# A minibinder for an actinomycete serine/threonine kinase

A histidine, whose ring can both pack against a side chain and hydrogen-bond to it, marked one end of the binding site. The target was a serine/threonine-protein kinase from Actinomycetes, possibly a single domain of it, and the binder was an 83-residue miniprotein. All structures and effects on binding were computed, and none was tested by experiment.

Target sequence: MTGTALDPGDPRVIGPYRILARLGTGGMGDVFLGRSPGGRRVAIKAVHAHLAADPEFIARFGQEVTAARAVGGFCTAAVVDADTGAARPWMATEYIPAPTLKSVVAQHGPLPEAAVAVLAAGIAEALGAIHAAGVVHRDLTPANVLVSEAGPRVIDSASPVRWRTLAR

Starting binder: RFESEFDDPKEPLSPEEFLEEVESAFELIFDAASKFSPSTSRSILLDFLDRIARILFQDLTGLDDDDFDEFIEKVKDLIDKYR

Here is the predicted structure of the unmutated complex.
């Protein structure tokens, strides 16, 4: 489990999902680990309450959800649910239980040539899927790349850097 | 996870936007890597670019001459940067 304990103010439920842990936070919102009624784990990106009152921000979040659905789940985390009209808008994706590239390098040092070749191939596949959907990621960082046995997966985070760039 | 400025997400990406993303991806890959010899670094870059080209072949063949020249110049810059 890569998440941390919930803060006292964190939601215990988002939509149909029970919230188990905090996976991350940023200027746009928080990312939680959730569990569906059927027991499946999901990652849930939930907009901060103070941003949920801003119609332009909610429209931008809706565009993000639409783009994420268009990319699909090949080499990314598939969108499984969303409610952009909720009081606190949210999007749920499959949960991928794998470390980030950032943590792998921090814990184990730089990657050897064979691992870099696999990483490069997987990143190229992800860029192909993103390009085919007509979008760009614009926040491709080691924190947004998961290193799994099935190959690298490109994910999104609640990083405030992405939203500030969009708001220009 | 994926950004589209407030434009219609169905519009084609420009060659410049795509190449900026490719450059960011290459920097991420090389920042994670052990130090390599210049020939190894060039080999990894060329393999990555070959994979990109194979994925995007049809879109690249539809570029006009100015867009194609811009794409080729960006590729040359990437090769020089990581030579």
């Amino acid at each position: 489990m890569t998440g941390t304990a919930l803060d006292p103010g964190d939601p215990r439920v988002i939509g149909p999902y029970r919230i188990l842990a905090r996976l991350g936070t940023g200027g746009m919102g928080d990312v939680f680990l959730g569990r569906s009624p059927g027991g499946r784990r999901v990652a849930i990106k939930a907009v901060h309450a103070h941003l949920a009152a801003d119609p332009e921000f909610i429209a931008r979040f809706g565009q993000e959800v639409t783009a994420a659905r268009a990319v699909g789940g090949f080499c990314t985390a598939a969108v499984v649910d969303a409610d952009t009209g909720a009081a606190r808008p949210w999007m749920a994706t499959e949960y991928i239980p794998a470390p980030t590239l950032k943590s792998v390098v921090a814990q184990h040092g730089p990657l050897p040539e064979a691992a870099v070749a696999v990483l490069a191939a997987g990143i190229a596949e992800a860029l192909g899927a993103i390009h085919a959907a007509g979008v760009v990621h614009r926040d491709l960082t080691p924190a947004n790349v998961l290193v799994s046995e099935a190959g690298p997966r490109v994910i999104d985070s609640a990083s405030p850097v992405r939203w500030r760039t969009l708001a220009r | 996870r994926f950004e589209s400025e407030f434009d219609d997400p169905k519009e084609p990406l420009s060659p410049e936007e795509f190449l900026e993303e490719v450059e960011s991806a290459f920097e991420l890959i090389f920042d994670a890597a052990s130090k390599f010899s210049p020939s190894t670094s060039r080999s990894i870059l060329l393999d990555f670019l070959d994979r990109i080209a194979r994925i995007l072949f049809q879109d690249l063949t539809g570029l006009d001459d100015d867009d194609f020249d811009e794409f080729i110049e960006k590729v040359k810059d990437l090769i020089d940067k990581y030579r």

Edits always refer to the binder, and residues numbered above 100 always belong to the target. At the start, the binder's helices 2 and 3 lay across a largely hydrophobic surface running from Leu101 and Val116 to that histidine, His131. Each trial was compared with the parent, the best design up to that point.

## The His131 end and the binder's N-terminus

Trial 1 combined E3L, E5L, F18R and D59L, and was disfavored by the calculation. The variant could not be placed reliably on the target. Of these residues, only Phe18 in helix 2 had made steady contact, against His131. A charged side chain may have suited that spot poorly, though replacing acidic residues with leucine could also have disturbed the binder.

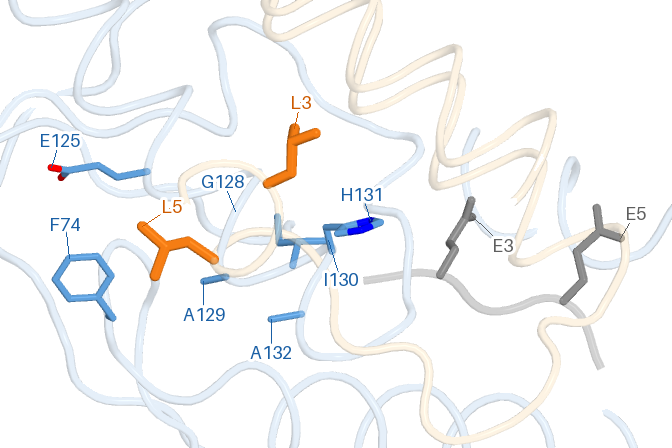
E3L and E5L in the variant laid onto the parent's pose near target Glu125, Gly128 and His131, with old side chains gray, new ones orange and target residues blue. Here and below, any dashes link polar atoms that lie close in one sampled model; the description keeps to bonds found in a majority of the models.

In trial 2, E17L and E21D left predicted binding essentially unchanged. Leu17 packed on Val136, which the glutamate had only grazed. Asp21, further along helix 2, kept the hydrogen bonds to the backbone of His137 and Arg138 and added one to His131. The binder shifted, however, and Ala32 lost its backbone hydrogen bond to Leu111, perhaps offsetting the gains.

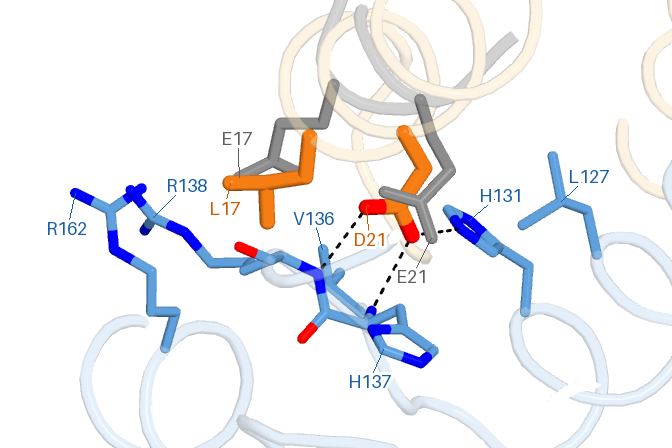
E17L and E21D beside target His131, Val136, His137 and Arg138.

Trial 3 introduced E17L, F18I and S43R, which were predicted to strengthen binding. Arg43 in helix 3 formed a salt bridge with Glu113, where the serine had made no lasting contact. Leu17 only brushed Val136 and Arg138, and Ile18 touched His131 more lightly than the phenylalanine had. The charge pair was a plausible contributor, though it was not tested alone. This variant became the parent.

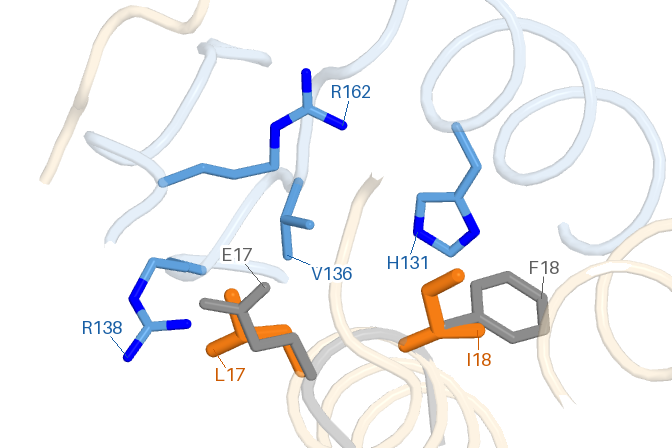
E17L and F18I near target His131, Val136 and Arg138.

E3P and F6G, in trial 4, made no clear difference to predicted binding. Both lay in helix 1, where neither original residue had held the target. After a shift in pose, Gly6 merely grazed target Gln63, suggesting that these positions contributed little.

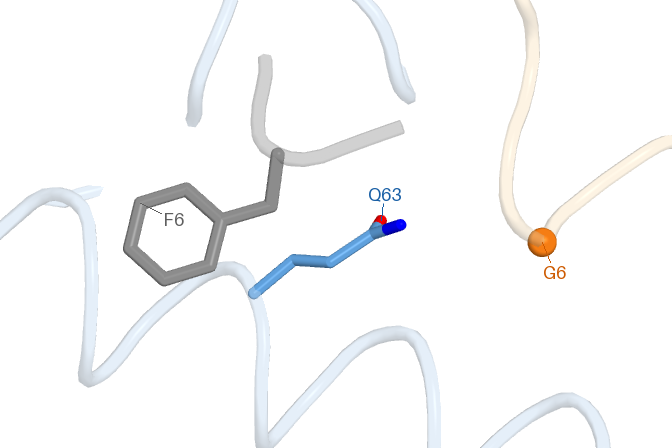
F6G near target Gln63, with the old binder laid onto the new pose.

With E5L and I18E in trial 5, predicted binding was sharply reduced. Glu5 had lightly touched Gly134 and Val135, and Ile18 His131, but the variant had no dependable pose. As in trial 1, a charge at position 18 came together with Leu5, so either could have been responsible.

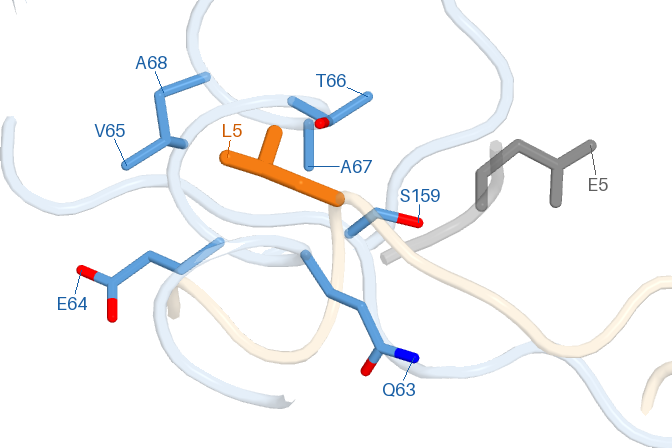
E5L near target Gln63 to Ala68, with the variant laid onto the parent's pose.

## The central helical surface and its rim

Trial 6 made L17F, I29T, F36A and I55P, and the calculation strongly disfavored them. No credible complex emerged. Ile29 had packed on Leu119, Ala120 and Ile123, the loop residue Phe36 on Pro112, Glu113 and Val116, and Ile55 on Gly128. Threonine and alanine probably covered this surface less well, and proline may have distorted helix 3.

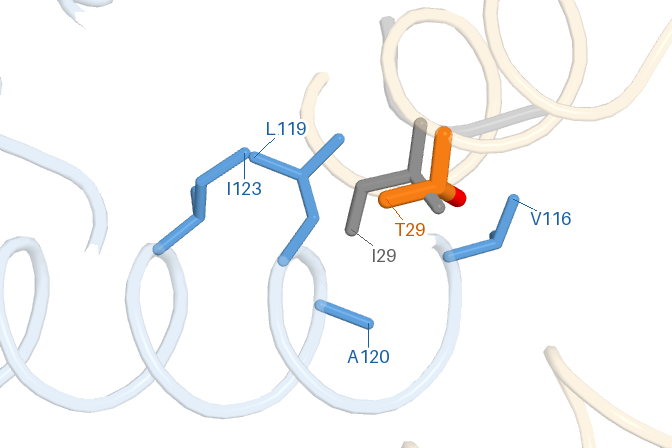
I29T beside target Val116, Leu119, Ala120 and Ile123.

Predicted binding stayed about level in trial 7, with E5K and L17Y. Tyr17 packed more fully on Val136 and Arg138 than the leucine had, while Lys5 only skimmed Gly134. Elsewhere, binder Phe48 lost contact with Ile123. An aromatic ring apparently fitted at position 17 without offering a net gain here.

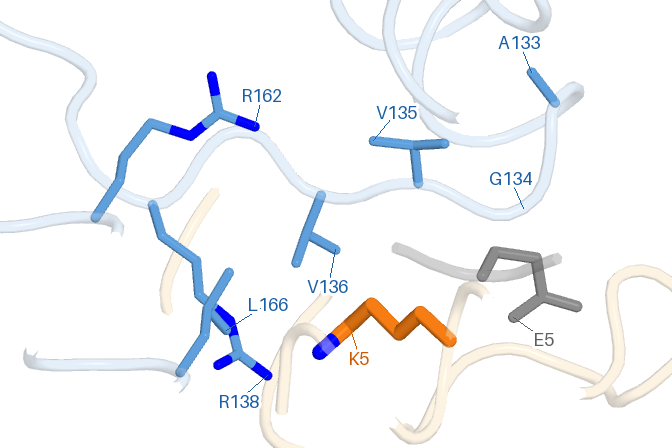
E5K near target Gly134, Val135 and Val136.

For S14V and I55N in trial 8, predicted binding was improved. Val14, at the start of helix 2, packed on Trp163, where the serine had found no partner. Ile55 had simply rested on Gly128, whereas Asn55 hydrogen-bonded to its backbone and packed on His131. Glycine leaves the backbone accessible, which may have suited a small amide. Binder Ile18 also settled against His131 as Leu13 moved away. Both edits were carried forward.

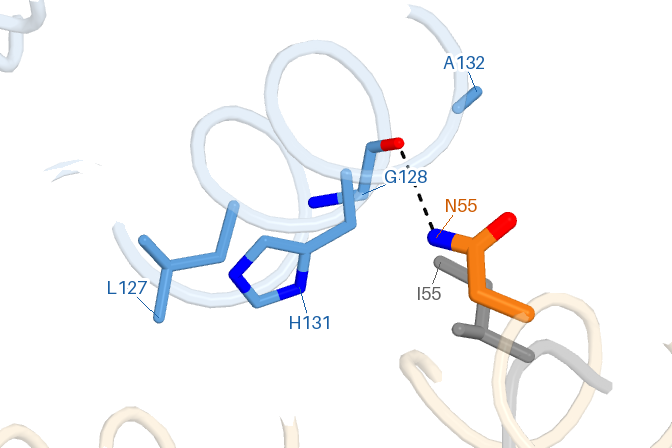
I55N beside target Leu127, Gly128, His131 and Ala132.

Trial 9 tested E5R and I52V, which were predicted to weaken binding. Glu5 now lay against Arg162 in the parent, and Arg5 lost that contact, possibly through charge repulsion. Val52 in helix 3 reached Ala124, while Ile52 had no steady partner in the parent. In the shifted pose, though, Asn55 gave up its Gly128 hydrogen bond and its packing on His131.

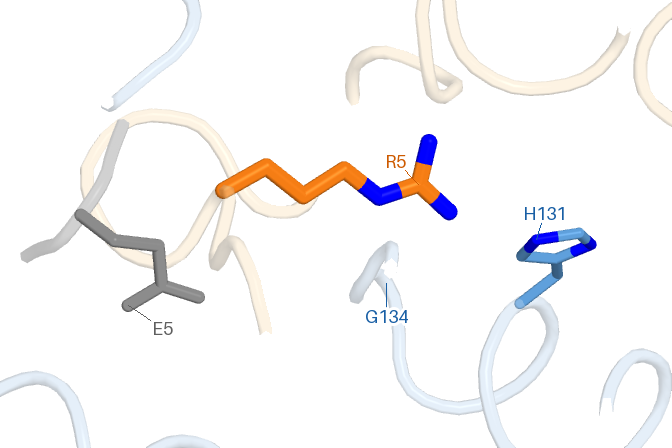
E5R near target His131 and Gly134, with the old binder laid onto the new pose.

The calculation disfavored E5N, D7Y and I52F in trial 10. Asn5 left Arg162, while Tyr7 moved onto it and Phe52 packed on Leu127 and His131. Asn55 again lost its hold on the Gly128 backbone and His131. The new packing may not have made up for that, although both this trial and the previous one also removed Glu5.

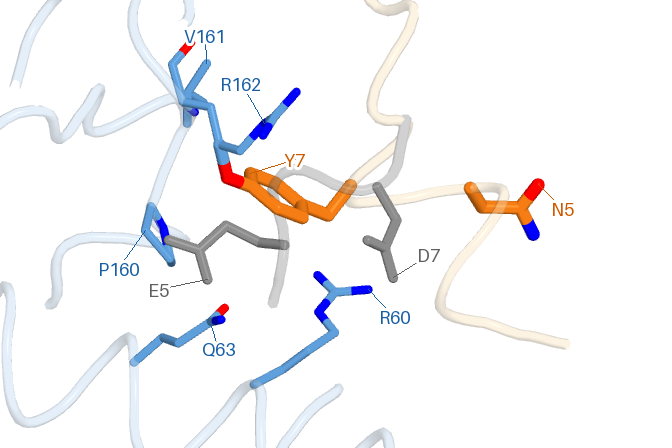
D7Y and E5N near target Gln63, Pro160 and Arg162, with the old binder laid onto the new pose.

## Helix 2, from the Leu101 patch to Arg138

Trial 11, with I18V, S24A, A32I and A33E, greatly reduced predicted binding. Val18 fell short of His131, and Ala24, like the serine, scarcely reached Leu140. Ile32 stayed on Leu101 and kept the backbone bond to Leu111, but packed on Val105 in place of Leu111. Glu33 put a charge against hydrophobic Val116. Binder Leu28 lost Val145, Ile29 lost Ile123, and the Arg43 salt bridge broke. Crowding or poor charge placement may have displaced the helix.

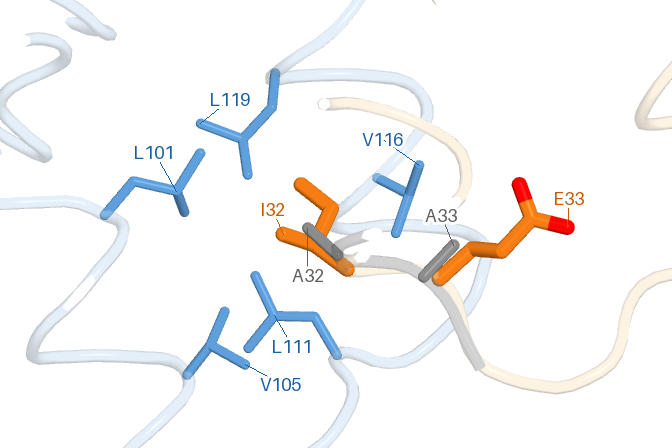
A32I and A33E beside target Leu101, Val105, Leu111 and Val116.

D8P, E11S, L17D and E21D made up trial 12 and were predicted to weaken binding. Asp17 stayed on Val136 and gained a salt bridge with Arg138. Asp21 reproduced the glutamate's contacts, which by now included a hydrogen bond to His131. In the loop before helix 2, Ser11 lost Glu11's salt bridge with Arg162 and its packing on Trp163, and Pro8 lost a faint contact with both. Those losses may have outweighed the new charge pair.

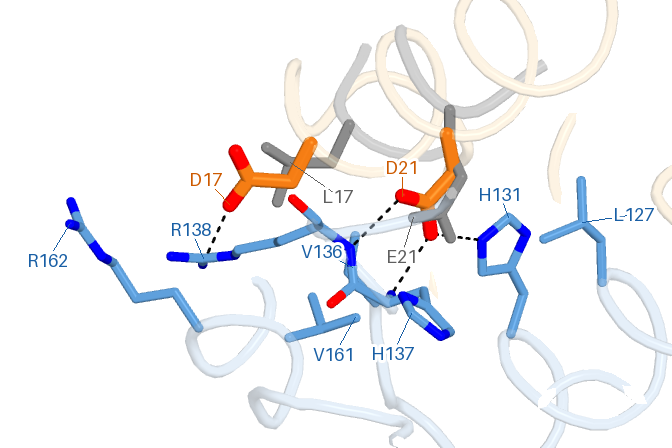
L17D and E21D beside target His131, Val136, His137 and Arg138.

In trial 13, E3N and A32M were roughly neutral in the calculation. Position 3 remained clear of the target. Met32 packed on Leu101, Val116 and Leu119 but lacked the alanine's backbone bond to Leu111, and binder Leu28 and Ile29 lost some packing. The flexible methionine seemed to trade old contacts for new ones.

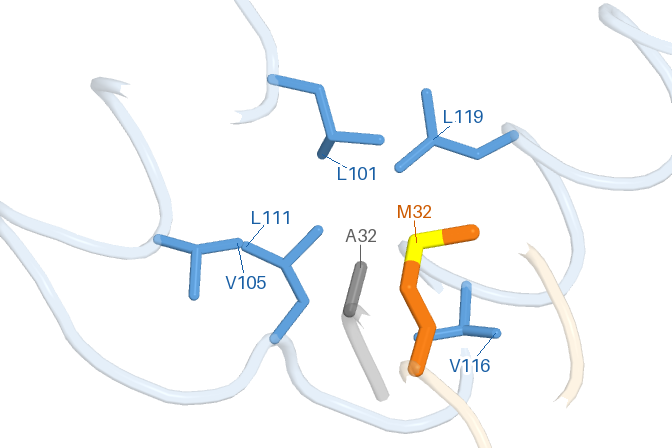
A32M among target Leu101, Leu111, Val116 and Leu119.

Trial 14 brought together D7K, P9K, E21D and I52E, and was favored by the calculation. Neither lysine engaged the target. Glu52, unlike the isoleucine, packed on His131 and hydrogen-bonded to it, while Asp21 kept its bonds to His131 and the backbone of His137 and Arg138. As the pose shifted, binder Glu20 paired with Arg138 and Ser24 met Leu140, though Val14 left Trp163. A second carboxylate at the histidine may have helped, but no edit was isolated. This variant became the parent.

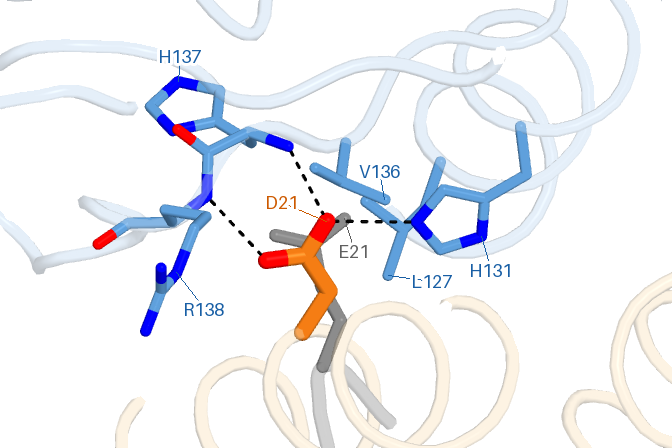
E21D beside target Leu127, His131, His137 and Arg138.

## The Leu111 loop and Glu113

Predicted binding was reduced by A32L and R51L in trial 15. Leu32 packed on Leu101 and Val116 as the alanine had, but lost the backbone bond to Leu111. Leu51 in helix 3 stayed on Ala124 and exchanged Glu125, a natural neighbor for arginine, for Ala121. Binder Ser24 and Leu28 both left Leu140, and Leu28 also left Val145, suggesting that helix 2 had been pushed aside.

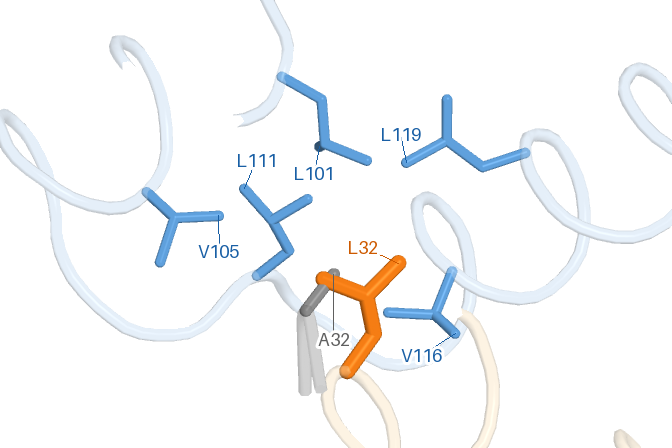
A32L beside target Leu101, Leu111 and Val116.

Trial 16 paired D8I with T40Q, and they were predicted to weaken binding substantially. Ile8 reached target Thr66 and Ala70, where the aspartate had no steady contact. Gln40 in helix 3 still hydrogen-bonded to Glu113 but lost the threonine's packing, and binder Ser37 lost its hydrogen bonds to that glutamate. The longer side chain may have opened this compact arrangement, or Ile8 may have drawn the binder out of position.

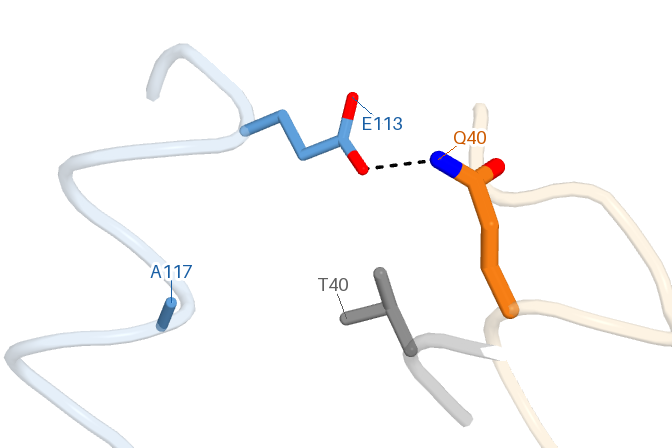
T40Q beside target Glu113 and Ala117.

E11T and A32L, in trial 17, were disfavored by the calculation. Position 11 had no steady contact before or after. Leu32 again lost the Leu111 bond, and binder Ser24 and Leu28 again slipped off Leu140. The repeat implicated the leucine. Since Met32 had lost the same bond at no clear cost in an earlier parent, the wider displacement was the likelier explanation.

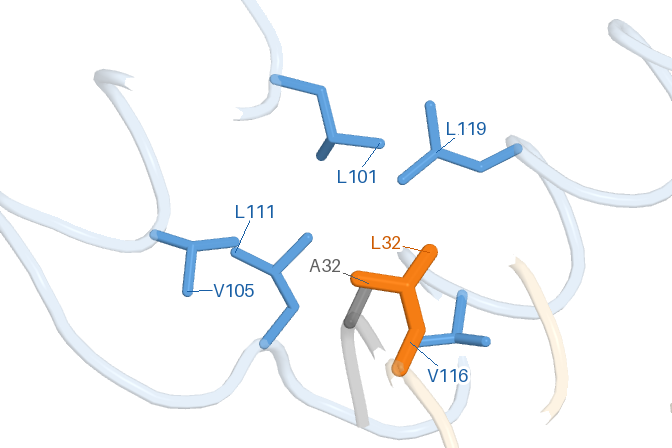
A32L with target Leu101, Val105, Leu111, Val116 and Leu119.

## The resulting interface

The best design came from trial 14 and carried D7K, P9K, S14V, E17L, F18I, E21D, S43R, I52E and I55N. Its predicted binding was far better than that of the start, and its interface was modeled with confidence.

Final binder: RFESEFKDKKEPLVPELILEDVESAFELIFDAASKFSPSTSRRILLDFLDREARNLFQDLTGLDDDDFDEFIEKVKDLIDKYR

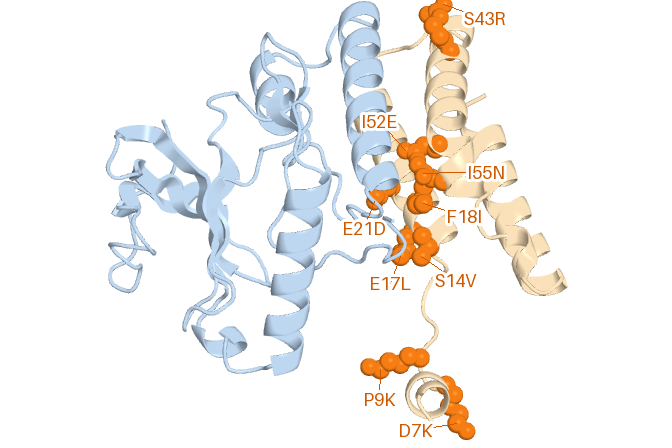
The whole final complex, with the target pale blue, the binder pale orange and the side chains that differ from the start as orange spheres.

The predictions favored a hydrophobic center, with binder Leu28 on Leu140, Pro142 and Val145, Ile29 and Phe48 on Ile123, Ile44 on Ala120, and Phe36 on Val116. Position 32 did well with alanine, whose backbone bonded to Leu111. Methionine was tolerated there, but variants with leucine or isoleucine fared worse.

Around His131, the favored design combined carboxylates at binder positions 21 and 52 with packing from Ile18 and Asn55. Leu17 and Glu20 met Arg138, and Val14 rested on Arg164. At the other end, short hydroxyl side chains at positions 37 and 40 held Glu113. The Arg43 salt bridge and the Asn55 bond to Gly128 did not persist in the final model.

The predictions argued against a charge at position 18, smaller side chains at 29 and 36, proline in helix 3 and a longer side chain at 40, although each was tried only alongside other edits. New packing was often disfavored when it came at the expense of established contacts with His131, Leu140 or Glu113.